Sequence changes in a minibinder against a MoaD/ThiS family protein

The target, a MoaD/ThiS family protein from a Candidatus Bathyarchaeota archaeon: MLIIDRSVGSLRLKVKVNTYGFIAQKLGSRLEVEIEDKSTVKDLMGKLSERIKGFDLTQEIILVNGRAVKSDYLLNEGDEVTIMPAIVGG

The starting binder, 91 residues long: GRFRLDDNVLRLYEIYLPLDGKLREFEALVLLFDDGFHKAALLLKDNPADEVQVSMHVRMESEDTVTARVQLMKDGKYINEPQTFTFTRIR

Predicted complex (target, then binder):
Amino acid sequence: MLIIDRSVGSLRLKVKVNTYGFIAQKLGSRLEVEIEDKSTVKDLMGKLSERIKGFDLTQEIILVNGRAVKSDYLLNEGDEVTIMPAIVGG
Amino acid sequence: GRFRLDDNVLRLYEIYLPLDGKLREFEALVLLFDDGFHKAALLLKDNPADEVQVSMHVRMESEDTVTARVQLMKDGKYINEPQTFTFTRIR
């Protein structure tokens, strides 16, 4: 059986990232981000934080495919991630 | 206004507030938590990359009615009077 380059290429995922507010001013409002397979939301936020030079994105609203998720959520190919600055109410 | 609720994600539409001397349209996204705590973002519809500071408190009045009290801020200060909006459910 032949192991081919295609399996190496399939170890990376593309996710769509929609951003708002100051995040969009820094990163652009729509991005495609390529990440390693088995990456979590936390891993994605870490990569994006590098682009903003030390901004902490842990307090933001983060949705995947319109749903709130935990930071350990495993991302899938084609997932749509939304990141918004948030205020606290209640 | 109108709203849509999917799981704990509440989307509010047709919010009109004066900003810089003209009436602007906003939308909001609200995450609801079990204890009444919520996180919210208020976004300009025609320029959602523009950051808007706000004080916002949301209440589910019924399955079909939501209210929100909204007050805009600039540099840590309120720039208008608080306004209460009523939203009815989409579909």
């Amino acid at each position: 059986m032949l192991i081919i380059d295609r399996s190496v290429g399939s170890l990376r995922l593309k996710v769509k990232v929609n951003t708002y507010g100051f995040i969009a001013q820094k990163l652009g409002s729509r991005l495609e981000v390529e990440i390693e397979d088995k990456s979590t939301v936390k891993d994605l936020m870490g990569k994006l934080s590098e682009r903003i030079k030390g901004f902490d994105l842990t307090q933001e609203i983060i949705l995947v495919n319109g749903r709130a998720v935990k930071s350990d959520y495993l991302l899938n190919e084609g997932d749509e991630v939304t990141i918004m600055p948030a205020i606290v109410g209640g | 206004g109108r709203f849509r609720l999917d799981d704990n994600v509440l989307r509010l539409y047709e919010i009109y507030l004066p900003l810089d001397g003209k009436l602007r349209e906003f939308e909001a996204l609200v995450l609801l938590f079990d204890d009444g705590f919520h996180k919210a973002a208020l976004l300009l519809k025609d320029n959602p990359a523009d950051e808007v500071q706000v004080s916002m408190h949301v209440r589910m009045e019924s399955e079909d009615t939501v209210t929100a009290r909204v007050q805009l801020m600039k540099d840590g200060k309120y720039i208008n009077e608080p306004q209460t909006f009523t939203f009815t459910r989409i579909r």

The site on the target included strand residues Y20, I61, L63 and M84, and helix residues F22, A24 and Q25. Loops supplied G21, S29, Q59, E60, G66 to R67 and A68, and a C-terminal tail of P85, A86, I87, V88, G89 and G90. All structures and effects on binding described here were predicted by computer, and none was measured in a laboratory.

Each trial made changes to the binder that was the running best and was judged against it. At first this was the starting design, which could not be placed on the target with confidence.

Trial 1. K to Y at position 39 had a negative predicted effect. The change replaced a flexible, positively charged side chain on the binder's fifth strand with an aromatic ring. Neither version had a reliable placement, so no contact could explain the result.

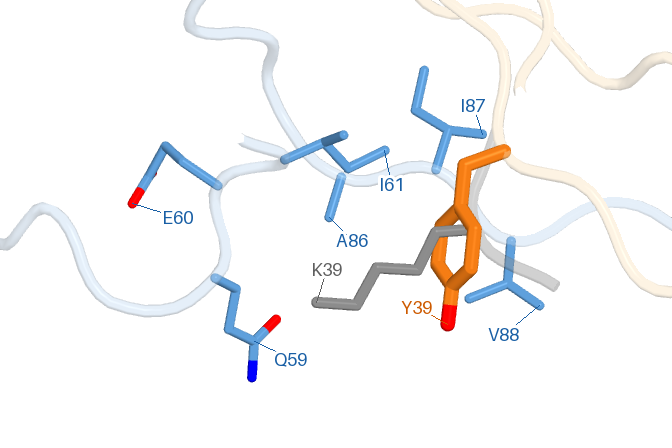
K to Y at binder position 39 near target Q59, E60, I61 and A86, with the old side chain in gray, the new one in orange and target residues in blue. Only one of the repeated predictions is pictured each time, with dashes for its possible hydrogen bonds; the discussion ignores those that don't recur across predictions.

Trial 2. V to T at position 9, F to V at position 37 and H to N at position 38 were made together, and the predicted effect was negative. The binder's second strand gained a hydroxyl group and its fifth lost two rings. Its position on the target stayed uncertain, as did the cause of the decline.

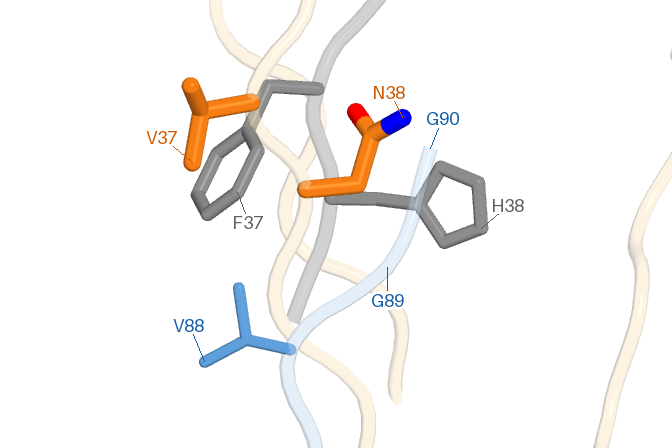
H to N at position 38 and F to V at position 37, with target V88, G89 and G90.

Trial 3. For R to H at position 11, A to L at position 41 and A to P at position 49, the predicted effect was negative. The first two changes lay in strands and the third in a loop. Without a dependable model of the complex, none could be singled out.

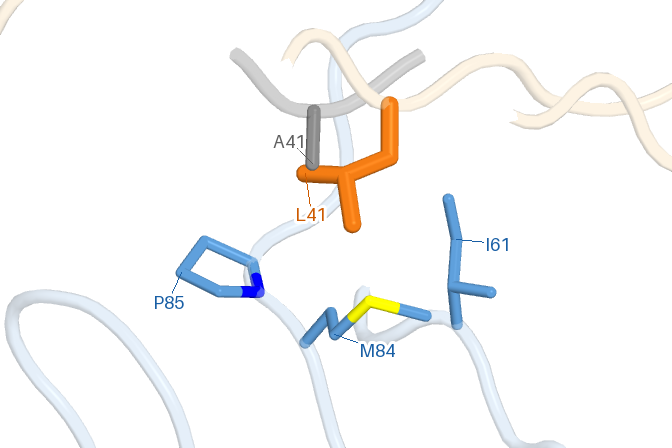
A to L at position 41, with target I61, M84 and P85.

Trial 4. D to E at position 7 with A to S at position 40 had a roughly neutral predicted effect. Contacts could now be made out: the binder's loop residue E7 grazed target R67, and its strand residue S40 formed a backbone-to-backbone hydrogen bond with target I87. They brought no clear advantage, and the changes were not kept.

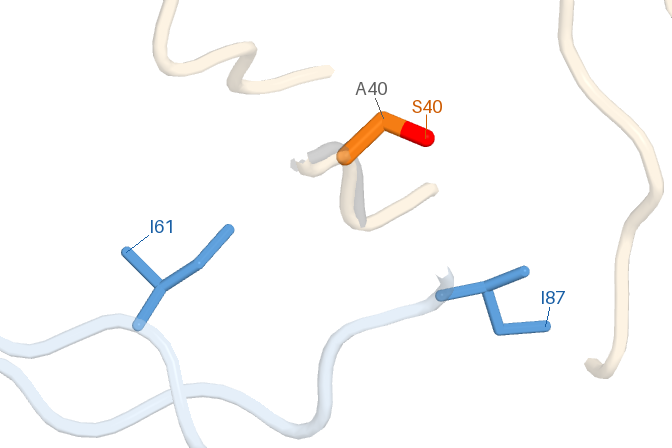
A to S at position 40, with target I61 and I87.

Trial 5. With D to F at position 7, the predicted effect was negative. Trading a loop carboxylate for an oily ring can be costly if the ring stays in water, but the complex was too uncertain to show whether that applied.

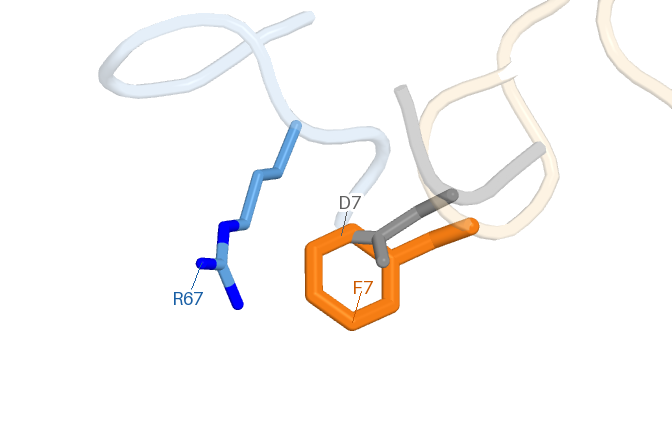
D to F at position 7, with target R67.

Trial 6. L to V at position 43, E to A at position 51 and M to V at position 56 left the prediction essentially unchanged. Shortening two strand side chains and removing a loop charge did not settle the binder on the target. The starting design remained the running best.

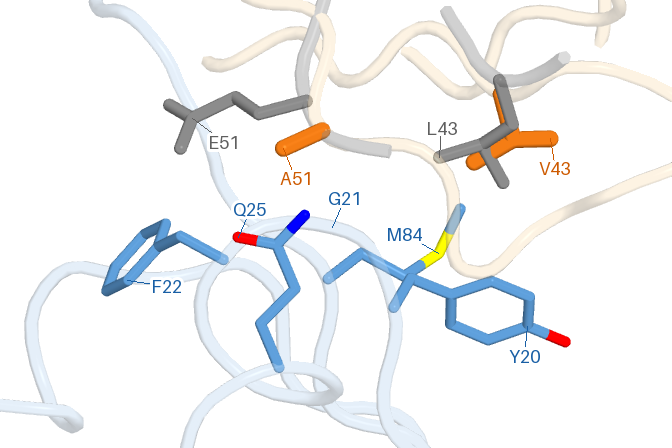
E to A at position 51 and L to V at position 43, with target Y20, F22, Q25 and M84.

Trial 7. A to N at position 49 and V to A at position 54 had a large positive predicted effect. The binder now took a definite position. Its loop residue N49 lay against target A24 and hydrogen bonded through its backbone to target Q25. On its sixth strand, A54 made a backbone-to-backbone hydrogen bond with target V88. A smaller side chain may have let the target's tail approach that strand, though this trial alone could not separate the two changes. Both entered the running best.

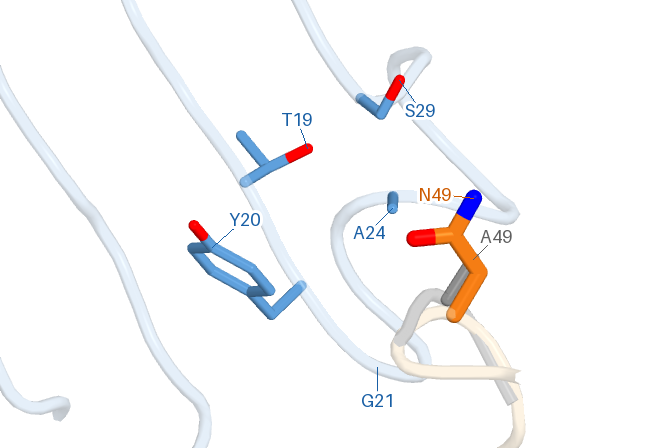
A to N at position 49, with target Y20, G21, A24 and S29.

Trial 8. When A to E at position 40 was paired with A to S at position 54, the predicted effect was strongly negative. Both alanines had bonded to the backbone of the target's tail, and binder A40 had also rested against target I87. The variant lost its reliable placement. A charge beside that isoleucine, or a hydroxyl in a tight space, could have been responsible.

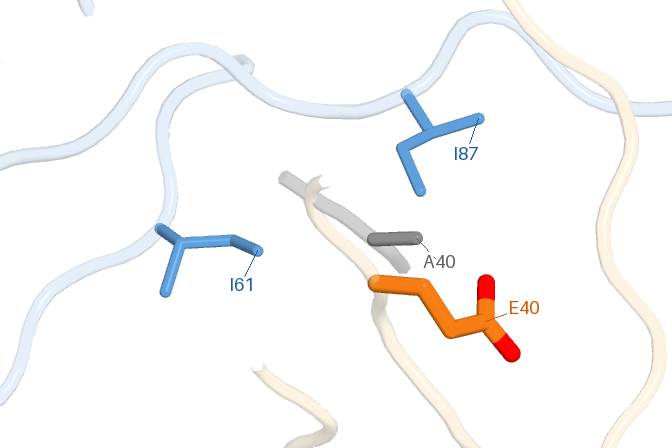
A to E at position 40, with target I61 and I87.

Trial 9. A to M at position 54 had a large negative predicted effect. Methionine lay against target I87, but the backbone bond to target V88 was gone. Binder F37 and H38 gained contacts with target V88 and G89, respectively. Meanwhile binder A40 stopped packing against target I87, and binder P48 and N49 lost their hydrogen bonds to target G21 and Q25. The longer side chain apparently shifted the whole fit, at a cost its new contacts did not repay.

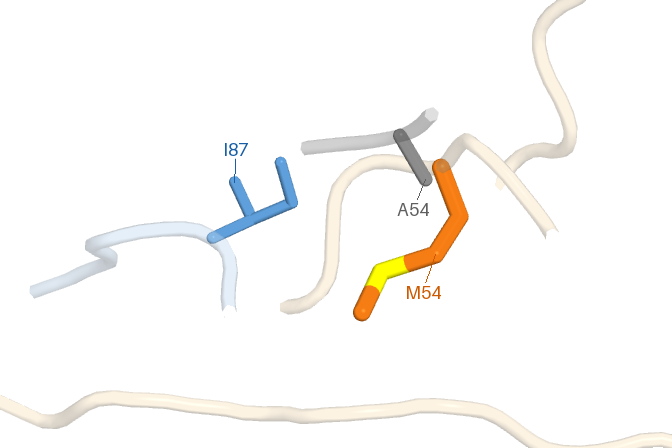
A to M at position 54, with target I87.

Trial 10. For V to W at position 9 with H to T at position 38, the predicted effect was strongly negative. Binder V9 had skimmed target L63, G66 and A68, while binder H38 had leaned on target G90. Afterward no trustworthy arrangement remained. Tryptophan may have been too bulky, or the histidine contact may have been missed.

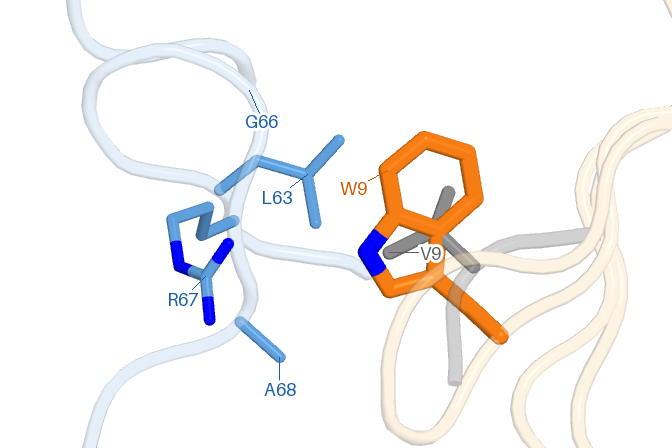
V to W at position 9, with target L63, G66, R67 and A68.

Trial 11. R to K at position 11 and E to K at position 51 produced a large negative predicted effect. Binder R11 had only brushed target L63 and G66, and binder E51 had been at the edge of target Q25, yet the complex became uncertain. Such faint contacts did not explain the size of the loss.

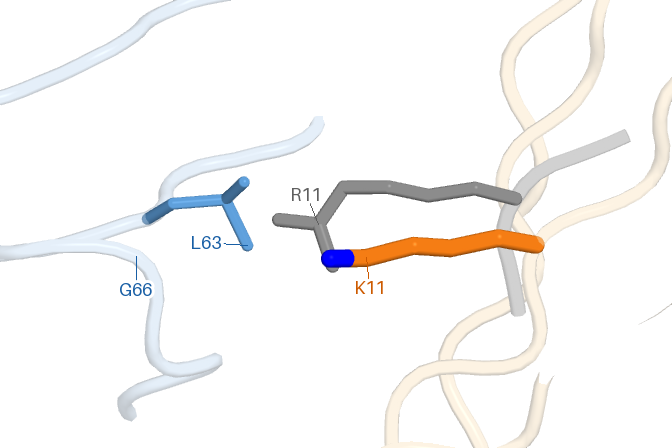
R to K at position 11, with target L63 and G66.

Trial 12. L to Y at position 43 had a positive predicted effect. On the binder's fifth strand, leucine had packed against target Y20, whereas tyrosine reached both Y20 and M84. A broad ring suits aromatic and methionine neighbors, and it probably covered this hydrophobic patch more fully. The change was carried forward.

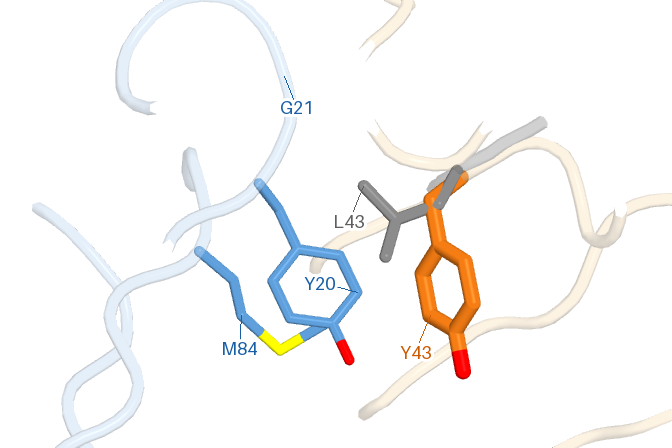
L to Y at position 43, with target Y20, G21 and M84.

Trial 13. N to A at position 49 restored the starting residue, and the predicted effect was positive. The binder's loop gave up its packing against target A24 but kept the backbone hydrogen bond to target Q25. The contacts did not reveal why this helped. Alanine joined the running best, and the result suggested that position 54 had supplied the gain in trial 7.

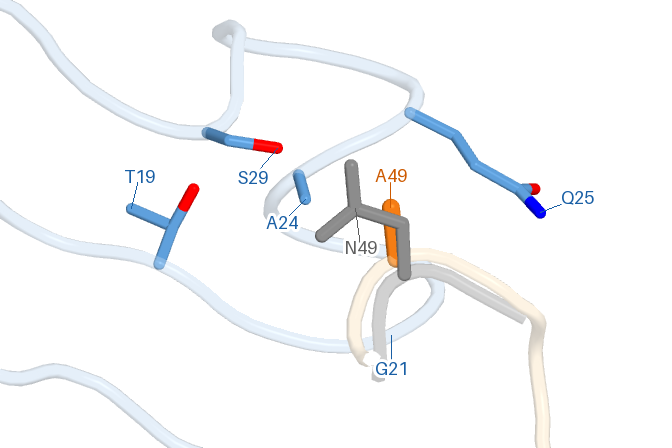
N to A at position 49, with target G21, A24, Q25 and S29.

Trial 14. Together, R to Y at position 11, A to T at position 49 and S to Y at position 55 had a strongly negative predicted effect. Binder R11 had by now formed a hydrogen bond to the backbone of target G66, which tyrosine merely grazed. Binder T49 kept the bond to target Q25 and added contact with A24. Binder Y55 covered target V88 to G90, where serine had hardly reached V88. Elsewhere, binder E51 met target F22 and binder H57 left target G89. The lost contacts may have outweighed the added packing.

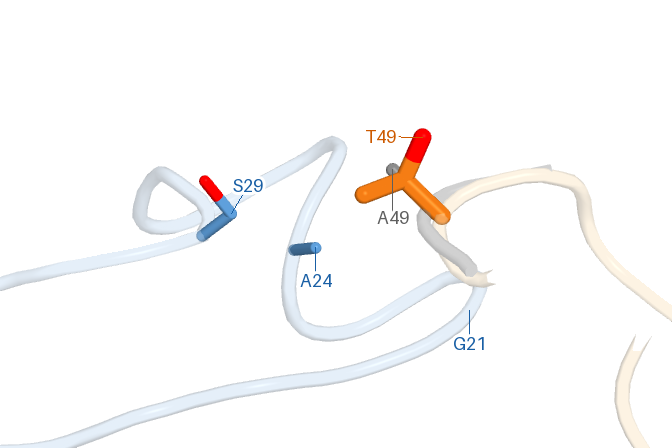
A to T at position 49, with target G21, A24 and S29.

Trial 15. With A to L at position 54, the predicted effect was negative. Like methionine, leucine exchanged the backbone bond to target V88 for contact with target I87, and binder F37 and H38 again engaged the tail. Binder M56 lost its own backbone bond to target V88, and binder H57 parted from target G89. Bulk here seemed to steer the tail away from the sixth strand.

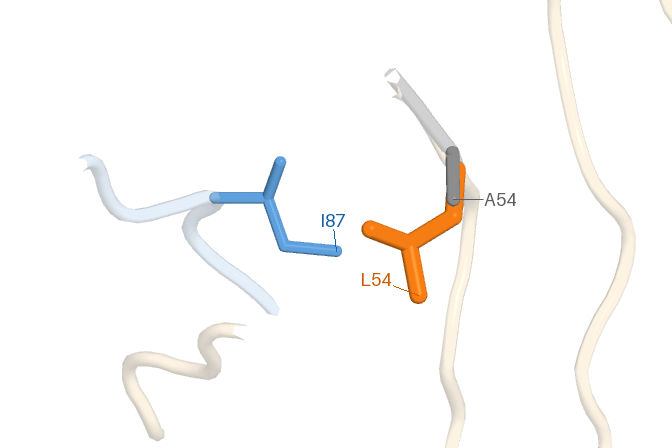
A to L at position 54, with target I87.

Trial 16. P to W at position 48 and A to I at position 54 had a large negative predicted effect. The binder's loop proline had sat against target Y20 and shared a backbone hydrogen bond with target G21. The variant could not be placed reliably. Isoleucine fitted the pattern of larger residues faring poorly at position 54, but tryptophan could also have disrupted the loop.

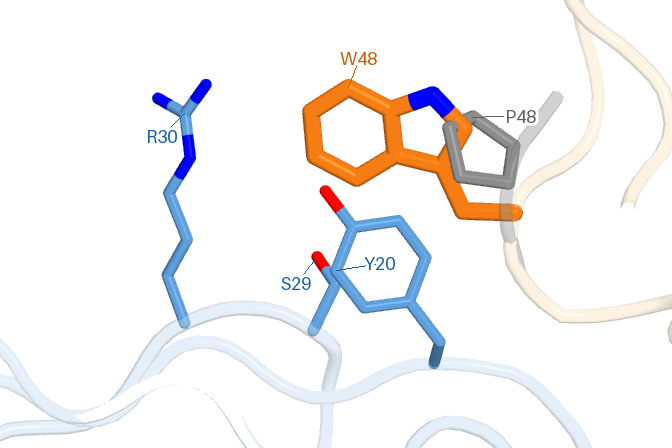
P to W at position 48, with target Y20, S29 and R30.

Trial 17. For L to V at position 31 and D to A at position 50, the predicted effect was about neutral. On the binder's fourth strand, valine kept leucine's contact with target A68 but no longer reached I61. Either residue at loop position 50 only skimmed target G21 and Q25. Binder K39 gained a hydrogen bond to the backbone of target E60 and lost contact with A86. These shifts may have balanced out, and the running best stood.

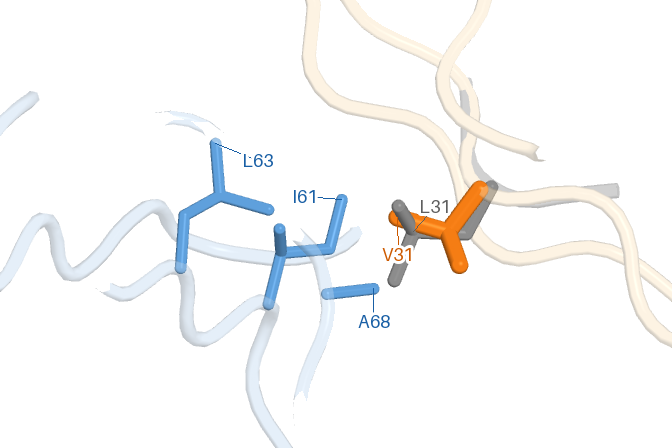
L to V at position 31, with target I61, L63 and A68.

Trial 18. L to F at position 31 with A to E at position 54 gave a strongly negative predicted effect. Binder L31 had rested on target I61 and A68, and binder A54 had bonded to target V88, but the new complex was poorly defined. A long, charged side chain at position 54 was a plausible cause, as was crowding by the phenylalanine.

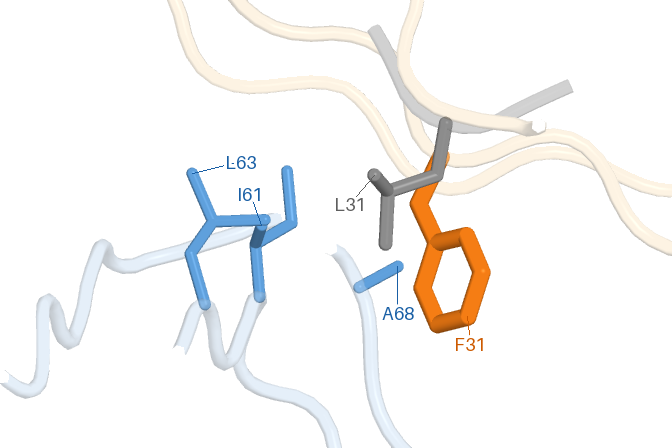
L to F at position 31, with target I61, L63 and A68.

Trial 19. L to V at position 29, L to V at position 31 and F to S at position 37 had a positive predicted effect. On the fourth strand, binder L29 had contacted target I61, L63 and M84, and valine kept only M84. Binder V31 kept only target A68, and serine at position 37, like phenylalanine, scarcely met target G90. Binder V9, however, now packed against target R67 and A68, so the shorter side chains may have let that target loop settle closer. No single change could be credited, and all three were kept.

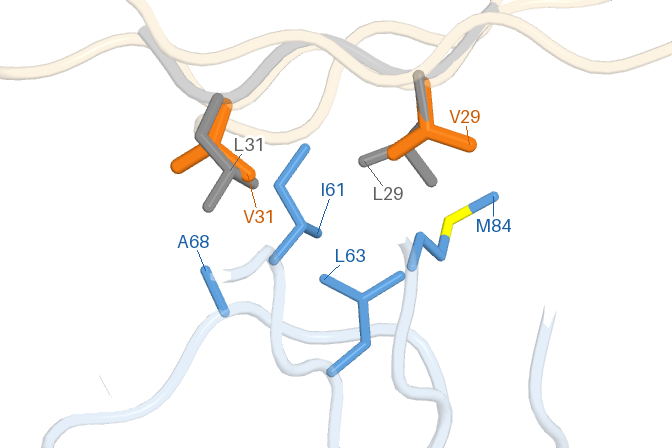
L to V at positions 29 and 31, with target I61, L63, A68 and M84.

The best design overall came from trial 19: GRFRLDDNVLRLYEIYLPLDGKLREFEAVVVLFDDGSHKAALYLKDNPADEVQASMHVRMESEDTVTARVQLMKDGKYINEPQTFTFTRIR

It differed from the start by V29, V31, S37, Y43 and A54. Its predicted binding was far better, and its interface was modelled with confidence.

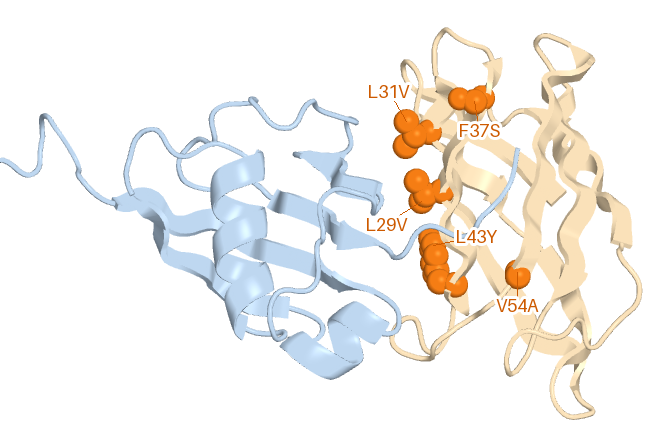
The whole final complex, with the target in pale blue, the binder in pale orange and side chains that differ from the start as orange spheres.

The predictions favored a binder that held the target's tail along its backbone and left it room. Alanine suited position 54, where methionine and leucine each did worse despite adding contacts. Binder A40 hydrogen bonded to the backbone of target I87, while binder M56, H57 and H38 lay against target I87, G89 and G90, respectively. Binder K39 offered both a long chain to pack against target I61 and A86 and a polar tip to bond with the backbone of Q59.

On the body of the target, the predictions favored an aromatic residue at binder position 43, spanning target Y20 and M84. Compact hydrophobic residues completed the surface, with binder V29 and A41 on target M84 and binder V9 and V31 on target A68. At the edges, binder R11 bonded to the backbone of target G66, and the backbones of binder P48 and A49 bonded to target G21 and Q25.

The clearest thing to avoid was bulk at position 54. Large rings at positions 9, 31, 48 and 55, a charge at position 40 and replacement of binder R11 were also disfavored, though each was seen only alongside other changes.